# Side-chain substitutions in a minibinder against very short patch repair endonuclease

Target, the bacterial very short patch repair endonuclease: MTDSLSKAKRSWNMSRIRSKDTKPELLVRSLLHCDGYRFRIHKSGLPGKPDIVLAKHKTVVFVHGCFWHRHNGCSDATTPKTRTVFWKNKFEENMARDKRTVAALIALNWNVVIVWECELKNPNELLERLRREISKPAV

Starting minibinder: QVTRDEYDAAIPASVEEALAADPDATVDDALGFMLRWADENGVPLSDDMKRNVRRALQYLKDNQ

Predicted starting complex, target first:
Amino acid sequence: MTDSLSKAKRSWNMSRIRSKDTKPELLVRSLLHCDGYRFRIHKSGLPGKPDIVLAKHKTVVFVHGCFWHRHNGCSDATTPKTRTVFWKNKFEENMARDKRTVAALIALNWNVVIVWECELKNPNELLERLRREISKPAV
Amino acid sequence: QVTRDEYDAAIPASVEEALAADPDATVDDALGFMLRWADENGVPLSDDMKRNVRRALQYLKDNQ
């Protein structure tokens, strides 16, 4: 029942998800699923509890909001004009946690791919990047 | 003996601790700390594991 979706059906599915759903993780899952990747969600025991785990490729994918995770150079990563000490500390905490999580996964030999929410504005380009960055399967 | 699961759970904390103990530590210094810890616990790192730990330490240094 899964999933030799045609390119036309894959394109239609992505369009519907965006129009009905603002949850970026679901859009990334749909891109990968329609392109034939197999993955698990909510796999326990990995640092950072990655939303997407491609075990065959030893790769995890995180979907980061640009504001919350401080996407460098991105217009969506705005800086609040009030409560500046509070936001500075919050952003520093988030960035430090993100760095620790990535390092822990690297030490466990996982390939780590970060998807920024703003990249979903160009889903075909995002999918091409994902294909390049997802490790080839080990033998 | 330390199981593989217990070892895997300890690696993330050990990588962070190796750099936090001395902010001026190089990647090689921190790796040396990790290797001594692994030997003292009877679980010496393979060459592949050393490479992965070095990559993790380098990532943290590059993103300070």

All structures and outcomes here are computed predictions, and none has been tested by experiment.

Round 1. The substitution I11→Y, in the binder's first helix, ranks worse than the starting design, which remains the incumbent. I11 only grazes target A107 and L108, and with tyrosine the binder cannot be placed reliably. A large aromatic ring may fit poorly in the space that isoleucine occupies.

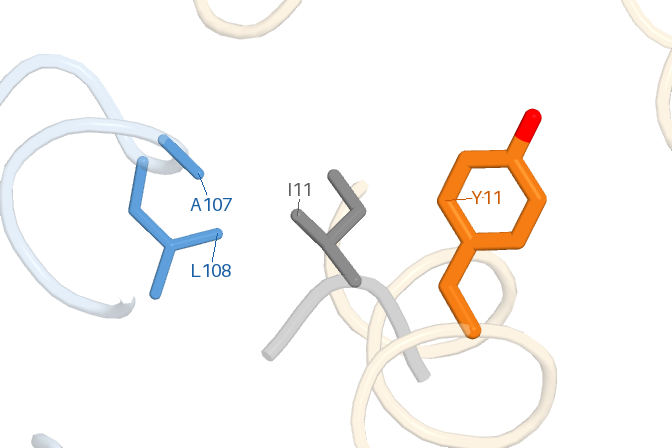
I11→Y overlaid on the incumbent's pose near target A107 and L108, with the old side chain gray, the new one orange and target residues blue. These views use one predicted model apiece and draw its polar contacts as dashes; a bond that most other predictions lack is treated as absent in the text.

Round 2. P12→A, also in helix 1, is predicted to destabilize the complex. The proline ring rests against target A104, whereas the alanine variant has no dependable docked position. Alanine offers less nonpolar surface and frees a backbone that proline restrains, and either change could matter.

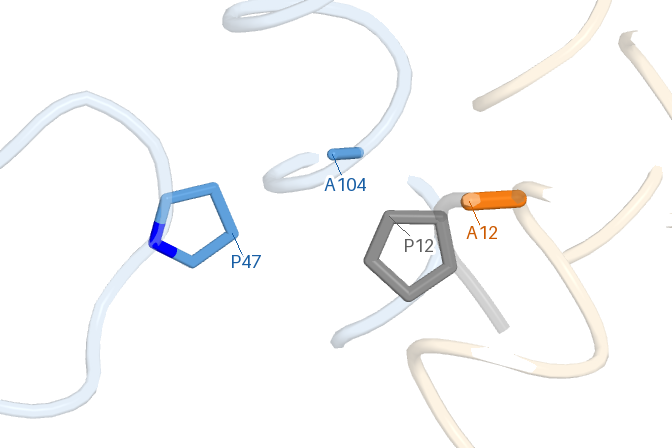
P12→A overlaid on the incumbent's pose, with target P47 and A104.

Round 3. In binder helix 3, L60→I ranks worse. Leucine lies against target K99 and A103, but with isoleucine the docking becomes uncertain. The two are isomers of similar hydrophobicity, so shape is the likely issue: isoleucine branches closer to the backbone.

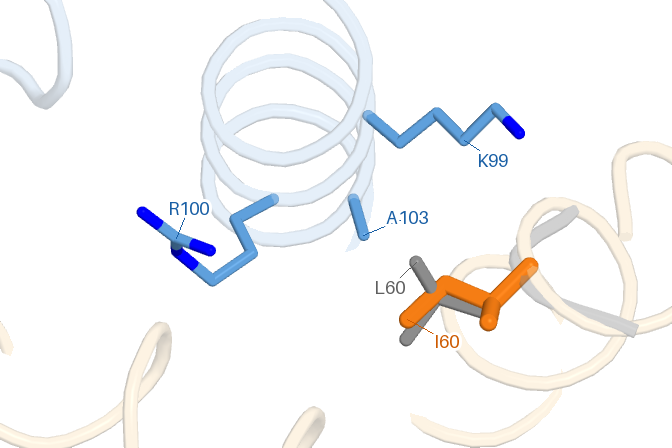
L60→I beside target K99, R100 and A103.

Round 4. With L60→Y, the design ranks far worse. Leucine's fit against target K99 and A103 gives way to a complex that cannot be modelled with confidence. The longer, rigid tyrosine may be too much for this site, again suggesting a need for a particular shape.

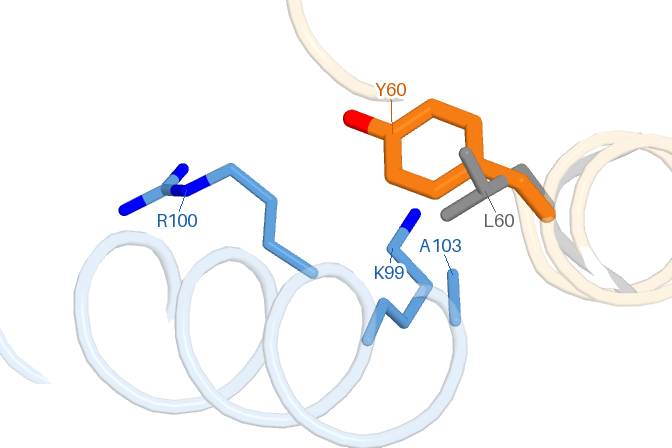
L60→Y beside target K99, R100 and A103.

Round 5. V15→I, in helix 1, leaves the ranking essentially unchanged and is not adopted. Valine and isoleucine both just brush target A107. At the margin of the interface, the extra carbon appears to be tolerated without finding anything more to grip.

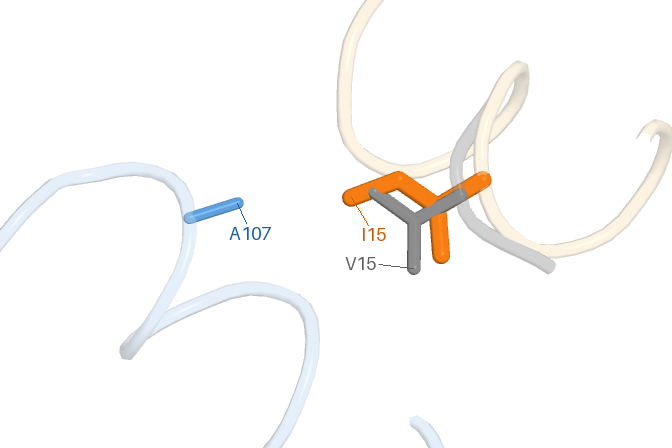
V15→I next to target A107.

Round 6. A large destabilization is predicted for Y59→D, in helix 3. Tyrosine spreads across target K99, V102, A103 and I106, and the aspartate variant finds no reliable placement. A short, charged side chain probably cannot cover this largely nonpolar patch, even with a target lysine nearby to complement its charge.

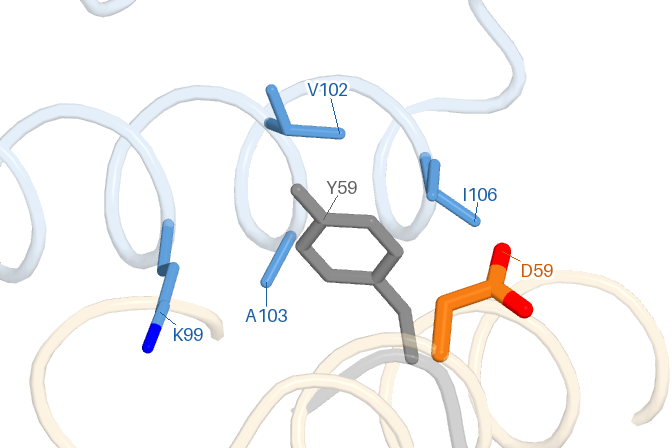
Y59→D overlaid on the incumbent's pose, with target K99, V102, A103 and I106.

Round 7. I11→T ranks worse than the incumbent. Isoleucine's light touch on target A107 and L108 gives way to an uncertain binding mode. Since both a larger and a smaller hydroxyl-bearing residue fare poorly, I11 may supply nonpolar packing that supports the binder's own fold. Its faint target contacts explain little.

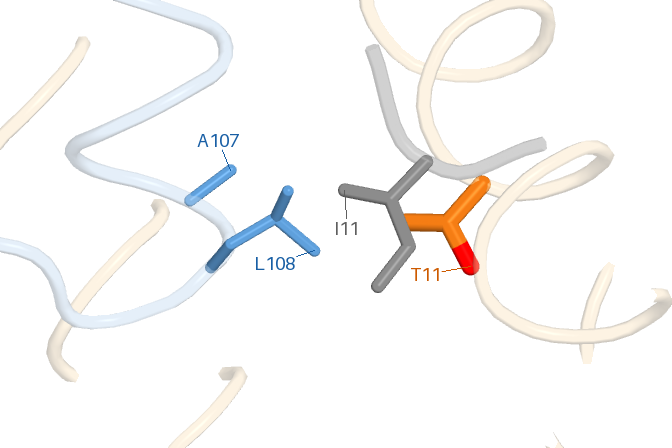
I11→T overlaid on the incumbent's pose, with target A107 and L108.

Round 8. The substitution L60→A is predicted to destabilize the complex greatly. A methyl group has little of the bulk that leucine sets against target K99 and A103, and no trustworthy arrangement emerges. Smaller, larger and differently branched residues all fall short, which points to a close steric fit for leucine.

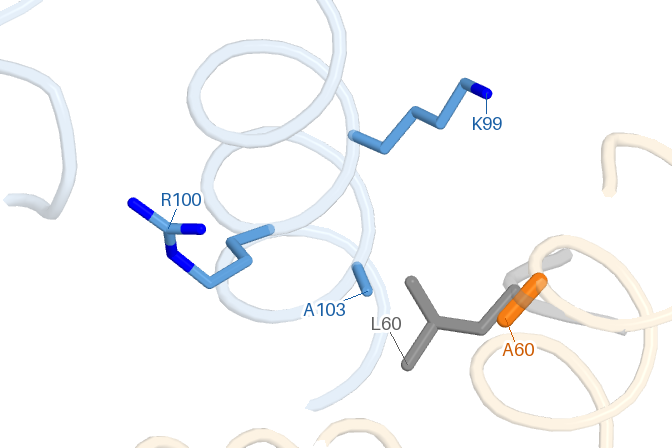
L60→A overlaid on the incumbent's pose, with target K99, R100 and A103.

Round 9. A21→R, in helix 1, ranks better, and this variant becomes the incumbent. Neither alanine nor arginine makes a lasting contact with the target, so the interface does not explain the gain. Arginine might interact favorably with nearby acidic residues of the binder, but that is conjecture.

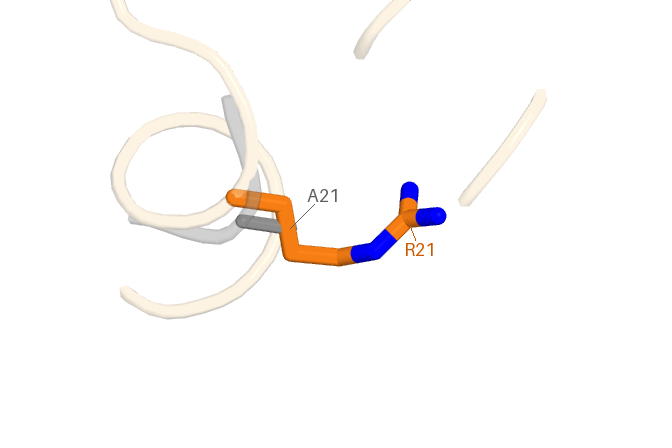
A21→R, with no target residue close enough to be drawn.

Round 10. P12→A, now made in the design carrying R21, ranks far worse. Proline again lies against target A104, and alanine again leaves the docking unresolved. A penalty in both backgrounds strengthens the inference that the ring's shape or rigidity matters.

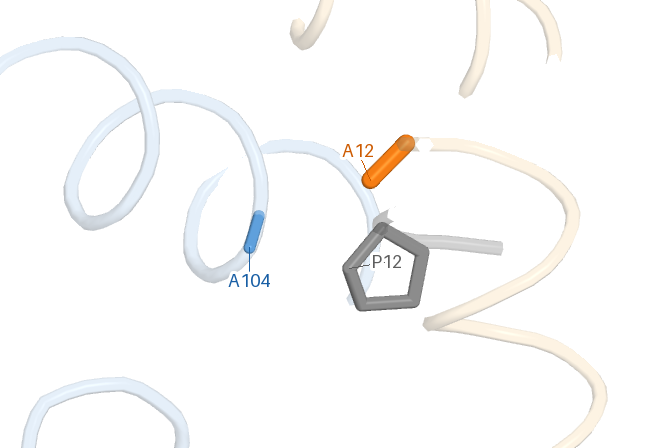
P12→A overlaid on the incumbent's pose, with target A104.

Round 11. M34→F, in helix 2, is predicted to stabilize the complex greatly, and it joins R21 in a new incumbent. Neither side chain touches the target consistently, yet contacts change elsewhere. Binder P12 moves from target A104 to R100, binder D8 now lies against A104, and binder E16 stops packing against R100. Binder R55 also gains a hydrogen bond to target N109. The larger, stiffer phenylalanine plausibly repacks the binder's interior and adjusts how helices 1 and 3 meet the target.

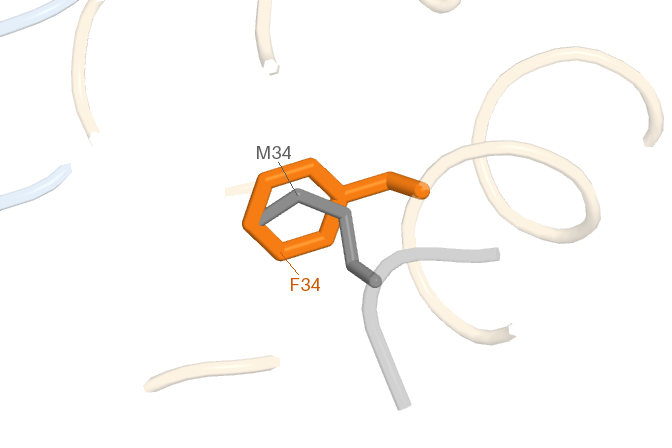
M34→F, with no target residue close enough to be drawn.

Round 12. Y59→Q ranks far worse. The tyrosine's broad contact with target K99, V102, A103 and I106 is replaced by a complex of doubtful geometry. Glutamine is neutral and longer than aspartate, so negative charge alone cannot account for the losses here. The missing aromatic face is a likelier common cause.

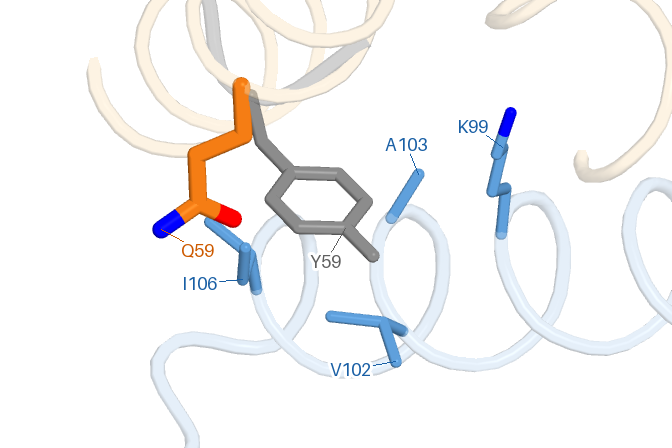
Y59→Q overlaid on the incumbent's pose, with target K99, V102, A103 and I106.

Round 13. For R55→M, in helix 3, the prediction is a less stable complex. Arginine lies along target I106 and V139 and hydrogen-bonds to target N109, whereas methionine only skims I106. Methionine resembles arginine's nonpolar stem but lacks its guanidinium group, so both reach and hydrogen bonding probably count.

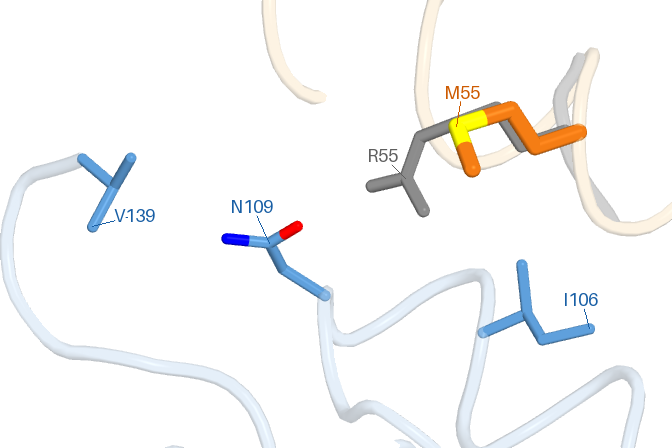
R55→M among target I106, N109 and V139.

Round 14. R4→G, in helix 1, ranks about level with the incumbent, so arginine stays. Its glancing contacts with target G45, P47 and L108 disappear with glycine. That a whole side chain can go at so little cost suggests these peripheral contacts contribute little.

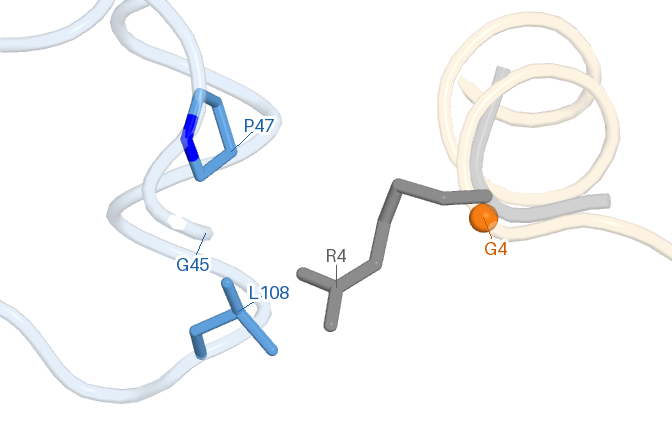
R4→G near target G45, P47 and L108.

Round 15. With R55→D, the variant ranks far worse. Aspartate keeps only a faint contact with target I106, losing the packing against V139 and the hydrogen bond to N109, and the binder shifts on the target. Its short, acidic side chain supplies neither a nonpolar stem nor a hydrogen-bond donor, which may explain a heavier penalty than methionine's.

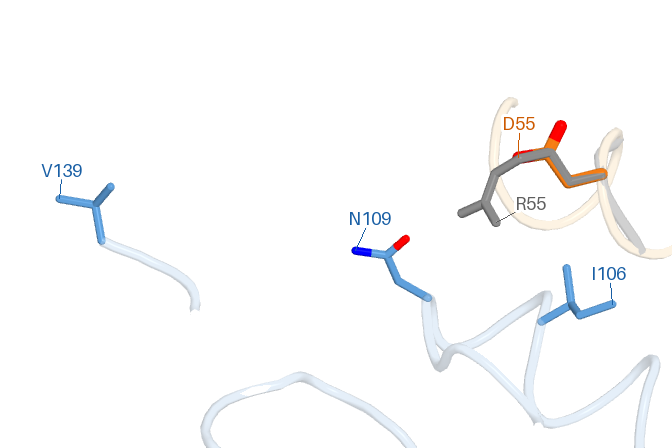
R55→D among target I106, N109 and V139.

Round 16. Y59→K is predicted to destabilize the complex severely. Tyrosine covers target K99, V102, A103 and I106, but lysine yields no well-defined docking. Acidic, neutral polar and basic replacements all incur large penalties, consistent with a need for a broad, mostly nonpolar surface.

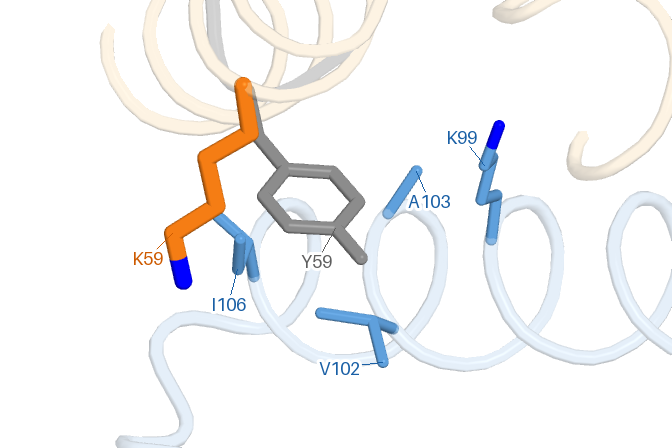
Y59→K overlaid on the incumbent's pose, with target K99, V102, A103 and I106.

The best design overall carries A21→R and M34→F. It ranks far better than the start, and its interface is predicted with confidence.

Final minibinder: QVTRDEYDAAIPASVEEALARDPDATVDDALGFFLRWADENGVPLSDDMKRNVRRALQYLKDNQ

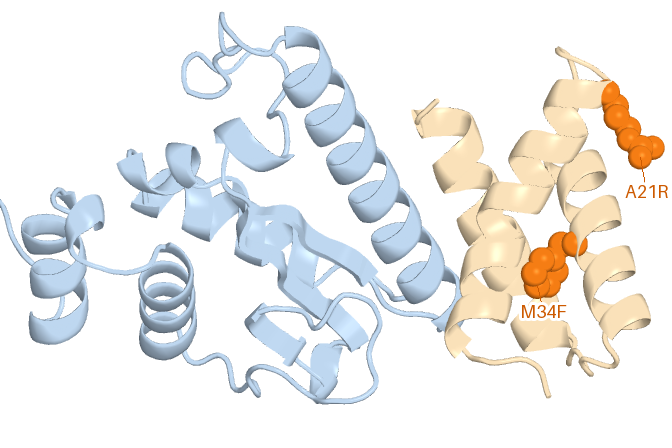
The final complex, with the target pale blue, the binder pale orange and the side chains that differ from the start as orange spheres.

The predictions favor a binder that lays helix 3 against the target helix spanning K99 to L108. Binder Y59 covers K99, V102, A103 and I106, and this patch appears to want a broad ring, although no other aromatic residue is tested. Binder position 60 favors leucine against K99 and A103. Position 55 favors arginine, which can both pack against I106 and V139 and hydrogen-bond to N109. The binder's N52, A56 and N63 complete this face, the last through a backbone hydrogen bond to target K99, but their preferences are unexplored.

In binder helix 1, P12 meets target R100 and D8 meets target A104. Proline is favored over alanine at 12, and isoleucine over tyrosine or threonine at 11, though both comparisons precede M34→F. Positions 4 and 15 tolerate the substitutions tried.

The predictions argue against flexible polar or charged residues at 59, changes of size or branching at 60, and shorter side chains lacking a hydrogen-bond donor at 55. Both gains come from residues with no steady target contact. The favored design therefore keeps the side chains facing this target helix and supports them, apparently indirectly, with arginine at 21 and phenylalanine at 34.